Binder mutations against a NUDIX domain protein

The target is a NUDIX domain protein from Micavibrio aeruginosavorus.

Target sequence: MAKHTAPQVAGRALIVDRGRLLLVRGDGDGSFWTLPGGRADLGEDIKSCVRREVYEETGLTITVGDLYAVSEYYDPAAAHHTLQAHFICAIAAGEIQDSWVDHGGSVEEVRFFTHAELMELPIVFPDFLRNGEWNNGPVPVRYMGMDIKE

Starting minibinder sequence: NRVLTPEEEREERLKRAKRILRVLIKILKKLEAAPPKKDEDREHKRQRAISYARKYIKQLRREIKELEQ

Structure prediction before any mutation:
């Protein structure tokens, strides 16, 4: 990934169904569980980005609701800086299928987690998911800070 | 749905932290030993996982120390 000349923007989906949070995992040794989503294209609003990325990664059609939280990631050595907007989402159509292929990316597995199951994960992004607050009712939007590598 | 006593909660938290720490150390060693990925996006993800694991290991060790006091 080329050096960033300006902060990039990504959109992420909090999809909660029956008290479980949808996470995705890539292939290979370095894979970890994270919220579905990705970087917005130039001219693409962030909610459209979230809908597109979730469909590409999972096959699900979702509605994108209110902003839940904003966080940032910065890697000074690689010159990578991304602002992540996390939205509350709901499934509008589709279901998770093992045969689904993420042609545009590397998502290999899609799974729902309870808070207890999520607490057992050795690696999950963003780390604030461990607090379990995503499973509560409406809360004020929060800025979660910047995660700086090193 | 039983409410745990403070000591039972402490023991449960301690066991979980030690379990995760053991797995996380193994994952970190594997990530560090792997050759750099040719794909830049996958290599970036590998580096993020390494950085995360190192930070979380420190947190878990601190938590374990506090719970054992």
């Amino acid at each position: 990934m080329a050096k960033h000349t300006a902060p990039q923007v990504a959109g992420r989906a909090l999809i909660v169904d029956r008290g479980r949070l949808l996470l995705v995992r890539g292939d290979g040794d370095g894979s970890f569980w994270t919220l579905p989503g990705g970087r917005a294209d130039l001219g693409e609003d962030i909610k459209s980005c979230v809908r597109r990325e979730v469909y590409e990664e999972t096959g699900l059609t979702i509605t994108v609701g209110d902003l839940y939280a904003v966080s940032e990631y910065y890697d000074p050595a690689a010159a990578h800086h991304t602002l992540q907007a996390h939205f509350i989402c709901a499934i509008a159509a589709g279901e998770i299928q093992d045969s689904w292929v993420d042609h545009g990316g590397s998502v290999e597995e899609v799974r729902f987690f309870t808070h207890a199951e999520l607490m057992e994960l050795p690696i999950v992004f963003p780390d604030f998911l461990r607090n379990g607050e995503w499973n509560n009712g409406p809360v004020p939007v929060r800025y979660m800070g910047m995660d700086i590598k090193e | 749905n039983r409410v745990l006593t403070p000591e039972e909660e402490r023991e449960e938290r301690l066991k979980r932290a030690k379990r995760i720490l053991r797995v996380l150390i193994k994952i970190l060693k594997k990530l560090e030993a792997a050759p750099p990925k040719k794909d830049e996006d996958r290599e970036h993800k590998r580096q993020r996982a390494i950085s995360y694991a190192r930070k979380y290991i420190k947190q878990l060790r601190r938590e374990i120390k506090e719970l054992e006091q």

All structures and binding effects here are computed predictions, not measurements.

Candidate 1. R48W+K55F changes helix 2 of the starting binder, our first baseline. R48 rests against target Y73, and K55 forms a salt bridge with target D147. For this variant, predicted binding is far worse. W48 only grazes target Y73, while F55 trades the salt bridge for packing against target I148 and K149. Binder Y52 also loses its hydrogen bonds to target D127 and R130, so the added packing probably cannot repay the lost polar contacts.

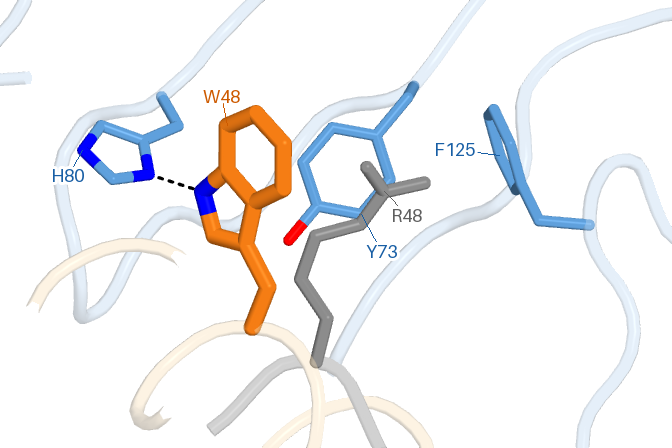
R48W is shown with target Y73, H80 and F125, with the old side chain gray, the new one orange and target residues blue. Only one of the repeated predictions is pictured each time, with dashes for its possible hydrogen bonds; the text goes by what most predictions agree on, which may be fewer bonds.

Candidate 2. In R19N+H44N, the original R19 on helix 1 pairs with target E120, while H44 on helix 2 touches target Y73 and hydrogen-bonds to target H80. With these mutations, predicted binding weakens sharply. No reliable pose emerges. Asparagine may be too short to keep either set of contacts.

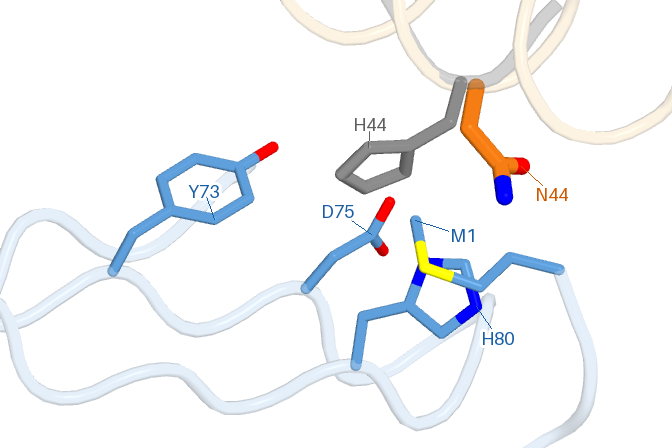
H44N is overlaid on the baseline pose beside target M1, Y73, D75 and H80.

Candidate 3. L31H+Q47D replaces a helix 1 leucine lying against target G30 and a helix 2 glutamine that brushes target K149. The interface is predicted to be worse than the baseline's. H31 makes only faint contact with target D29 and S31. D47 gains a salt bridge to target K149 but sits near target D75, whose like charge may cancel the benefit.

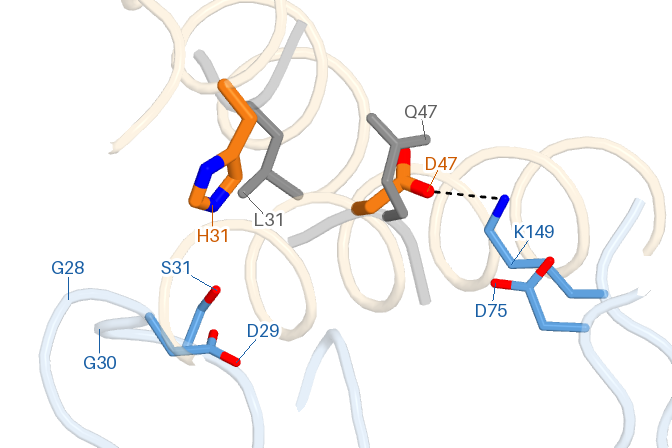
L31H+Q47D is shown with target D29, G30, S31, D75 and K149.

Candidate 4. R42Y+R48L removes two helix 2 arginines: R42 pairs with target D27, and R48 leans on target Y73. Once both are replaced, the design becomes a weaker predicted binder. Y42 packs against target G26, F32 and S106 and hydrogen-bonds to the target's D27 backbone, while L48 meets target Y73 and F125. Losing the R42 salt bridge, along with contacts made by binder R16, I20 and E40, may outweigh these gains.

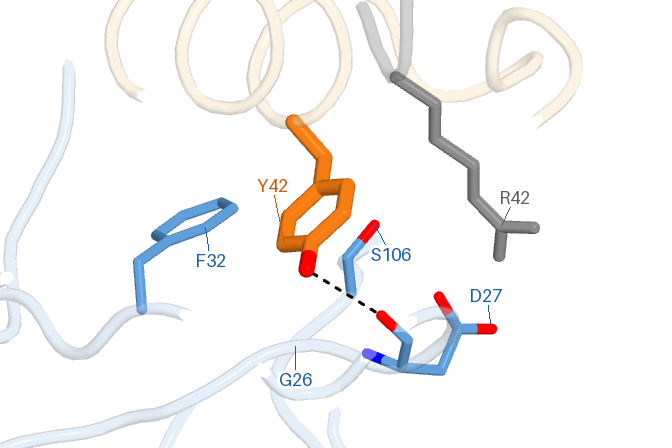
R42Y is shown with target G26, D27, F32 and S106.

Candidate 5. K30Y+Q47E alters the helix 1 lysine paired with target D29 and the glutamine near target K149. For this variant, modelled binding is much worse, and its placement is uncertain. Removing a positive charge and adding a negative one may suit the acidic neighborhood of target D29 and D75 poorly.

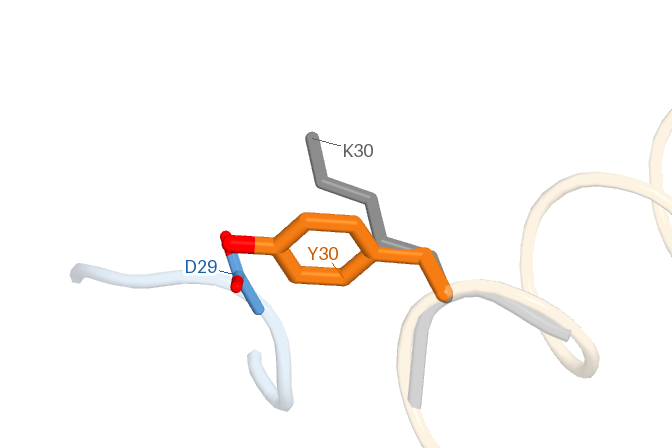
K30Y is overlaid on the baseline pose beside target D29.

Candidate 6. L24M+K30N lies in helix 1, where L24 covers target P122 and I123 and K30 pairs with target D29. With this pair, expected binding falls steeply. There is no dependable pose to inspect. Asparagine cannot keep the salt bridge, and flexible methionine may fit less snugly than leucine, but their effects cannot be separated.

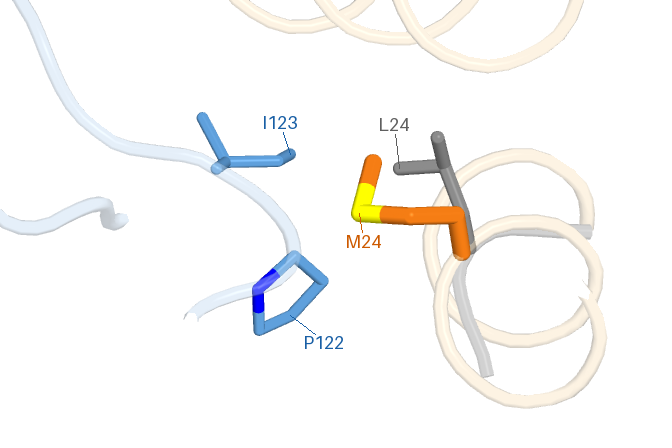
L24M is overlaid on the baseline pose beside target P122 and I123.

Candidate 7. E40L+A49S lies in helix 2. E40 touches target M1 and hydrogen-bonds to its backbone, and A49 sits against target F32. The computed interface is far poorer than the baseline's, with no trustworthy pose. A leucine side chain cannot accept that hydrogen bond, which is one possible cause.

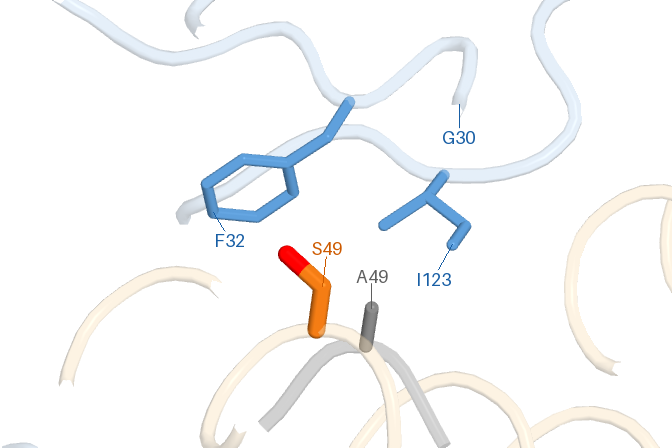
A49S is shown with target G30, F32 and I123.

Candidate 8. E40I+A49E changes the same positions, facing target M1 and F32. Once it is introduced, the binder is predicted to hold less tightly. I40 scarcely reaches target M1, E49 still contacts target F32, and binder H44 loses its hydrogen bond to target H80. Both the lost hydrogen bonds and a charge placed against an aromatic ring could contribute.

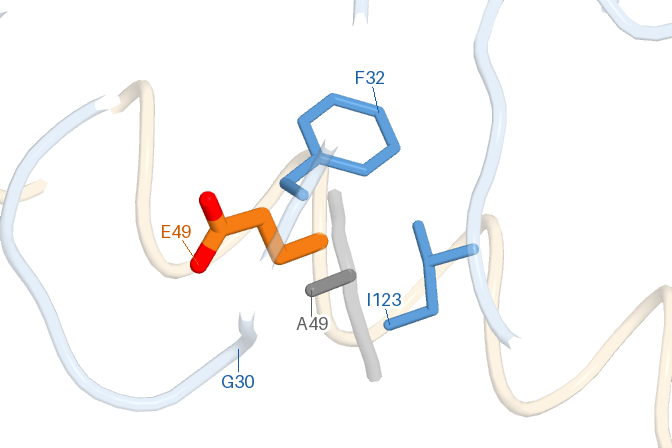
A49E is shown with target G30, F32 and I123.

Candidate 9. R16H+R48G replaces the helix 1 arginine lying along target M119 and E120 and the helix 2 arginine on target Y73. For this variant, predicted binding is far weaker, and the pose is unresolved. Glycine offers no side chain for packing and tends to destabilize helices, although the histidine may also matter.

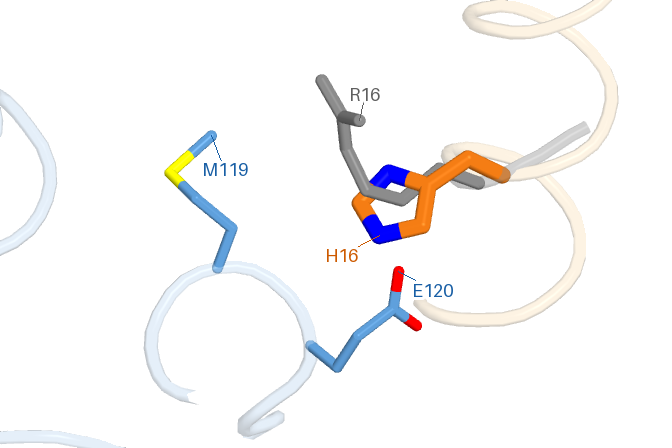
R16H is overlaid on the baseline pose beside target M119 and E120.

Candidate 10. R16E+Y52F reverses the charge beside target M119 and E120 and removes a hydroxyl from helix 2. Binder Y52 packs against target I123, F125 and D127 and hydrogen-bonds to target D127 and R130. With both mutations, computed binding weakens greatly, leaving no convincing pose. Phenylalanine cannot make those hydrogen bonds, and E16 may repel target E120.

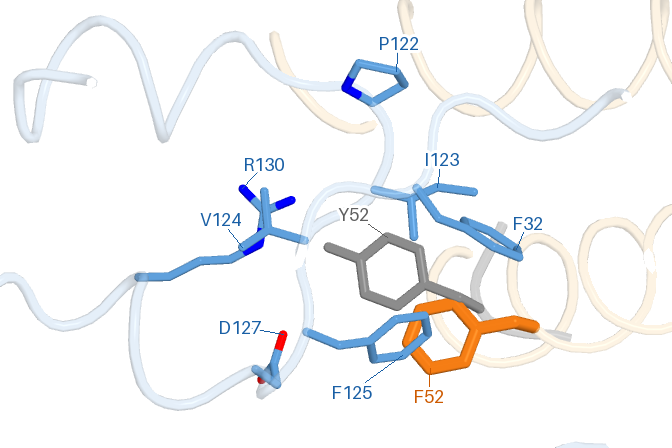
Y52F is shown with target residues including I123, F125, D127 and R130.

Candidate 11. R16I+Y52H again changes the arginine on target M119 and E120 and the tyrosine bonded to target D127 and R130. The predicted interface falls far below the baseline's. The binder adopts a different pose, in which I16 has no lasting contact and H52 hydrogen-bonds to target Y55 and touches target W100. The move suggests that one or both original residues help position the binder.

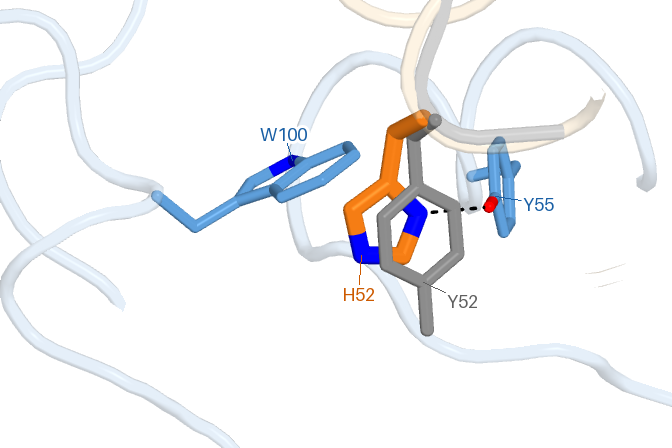
Y52H is shown with target Y55 and W100, with the baseline binder overlaid on the candidate's pose.

Candidate 12. K30L+L31E changes the helix 1 neighbors that contact target D29 and G30, respectively. Once it is introduced, the design is expected to be a much weaker binder. It cannot be placed reliably. A plausible reason is that target D29 loses a positive partner and gains an acidic neighbor.

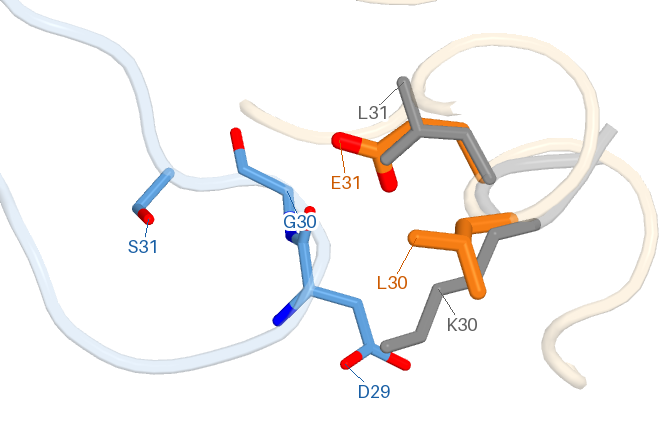
K30L+L31E is overlaid on the baseline pose beside target D29, G30 and S31.

Candidate 13. I20V+R62A shortens a helix 1 residue resting on target E120 and a helix 2 residue with no stable target contact. For this variant, predicted binding is far better, and it becomes the baseline. V20 still meets target E120, and A62 remains without a steady partner. Binder Y52 gains a hydrogen bond to the backbone of target V124 while losing its packing against target D127. The smaller valine may let the helices settle differently, but the contacts do not explain so large a gain or show which mutation supplies it.

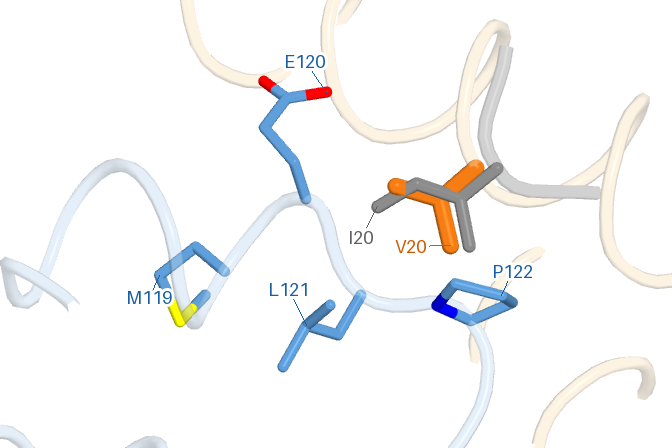
I20V is shown with target M119, E120, L121 and P122.

Candidate 14. K45M+A49S changes two helix 2 residues touching target F32; K45 also hydrogen-bonds to target S106. With this pair, predicted binding improves, and both mutations join I20V+R62A in the baseline. M45 lies against target F32 and F125, while S49 lightly brushes that patch. Binder D41 gains a salt bridge to target R39 and E40 bonds to the backbone of target A2, although Y52 loses its bond to target V124. Methionine's flexible, nonpolar chain plausibly suits the two aromatic rings. A49S also appears in candidate 7, so its own contribution remains unclear.

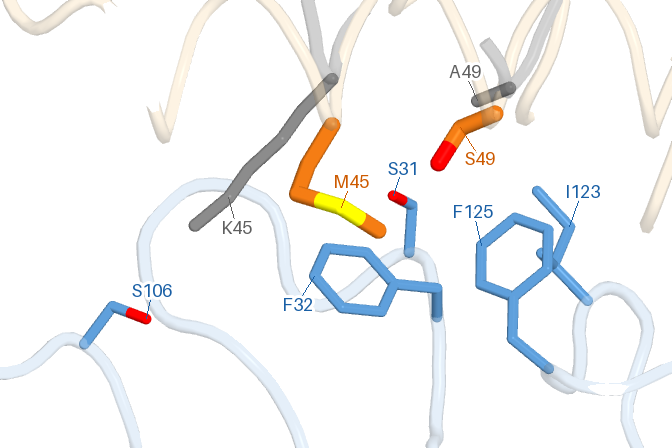
K45M+A49S is shown with target S31, F32, S106, I123 and F125.

Candidate 15. I27D+A53I changes the helix 1 isoleucine on target P122 and a helix 2 alanine just within reach of target I123. The modelled interface is much worse than the baseline's, and no clear pose is found. Burying aspartate against proline is probably costly, and the larger isoleucine may crowd its surroundings.

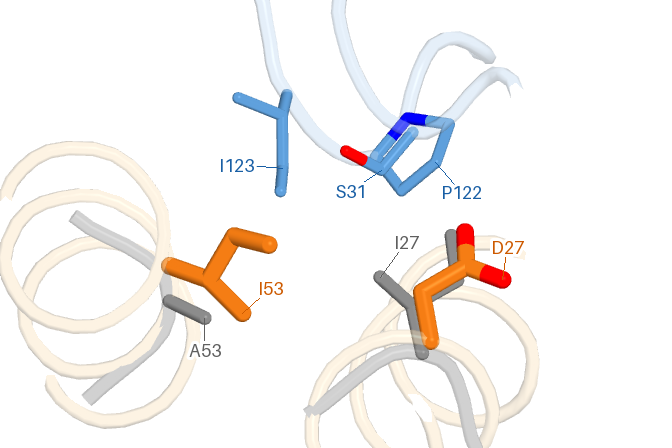
I27D+A53I is overlaid on the baseline pose beside target S31, P122 and I123.

Candidate 16. R48Y+Y56R lies in helix 2, where R48 now contacts target Y73 and F125, and Y56 both packs against and hydrogen-bonds to target R130. Once these mutations are introduced, the binder's predicted grip is far weaker. Y48 touches target F32, Y73 and F125 and hydrogen-bonds to target D147, but R56 puts a positive charge beside target R130. Binder M45 loses target F125, and the recently gained links to target A2 and R39 disappear. Repulsion, displacement by the new ring, or both may be responsible.

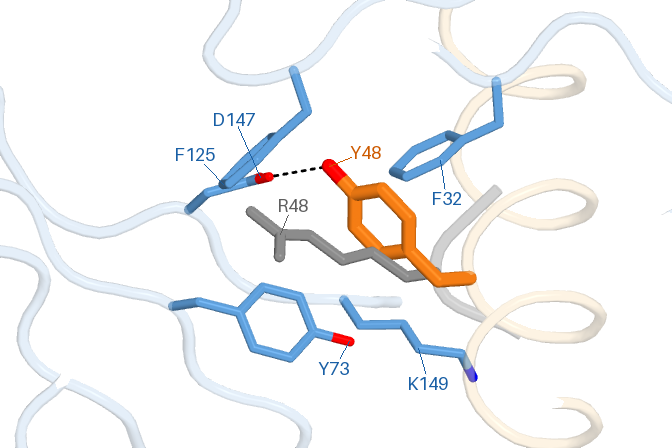
R48Y is shown with target F32, Y73, F125, D147 and K149.

The best design overall is candidate 14, carrying I20V+K45M+A49S+R62A. Its interface is modelled with confidence, and its predicted binding is far better than the starting design's.

Final sequence: NRVLTPEEEREERLKRAKRVLRVLIKILKKLEAAPPKKDEDREHMRQRSISYARKYIKQLRAEIKELEQ

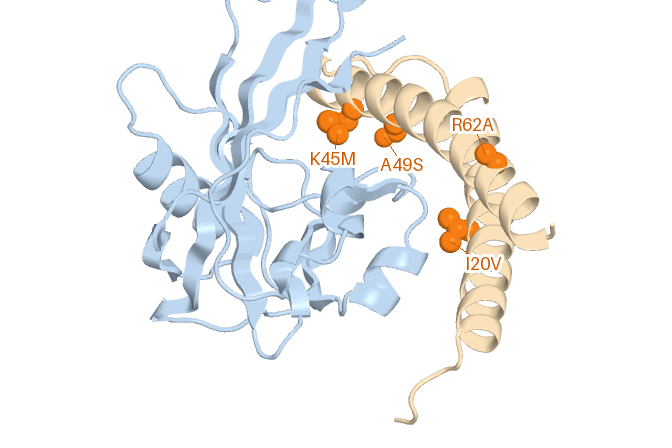
The final complex shows the target in pale blue and the binder in pale orange, with the side chains of I20V+K45M+A49S+R62A as orange spheres.

On binder helix 1, the predictions favor nonpolar V23, L24 and I27 around target P122, with compact V20 and the long, positive R16 and R19 beside target E120. On helix 2, they favor methionine at 45 against target F32 and F125, a small residue at 49, and tyrosines at 52 and 56 that combine packing with hydrogen bonds around target D127 and R130. Binder H44 and R48 cover target Y73, and E40 bonds to the target's N-terminal backbone. Complementary charges complete the interface, with binder D41, R42 and K55 facing target R39, D27 and D147, respectively.

The predictions disfavor placing like charges together, putting acids against nonpolar patches, and trading salt bridges for bulkier packing. Every candidate that replaces binder R16, K30, E40, R48 or Y52 fares worse, although K30 is not among the final contacts. Because all mutations come in pairs, these preferences for individual positions remain inferences.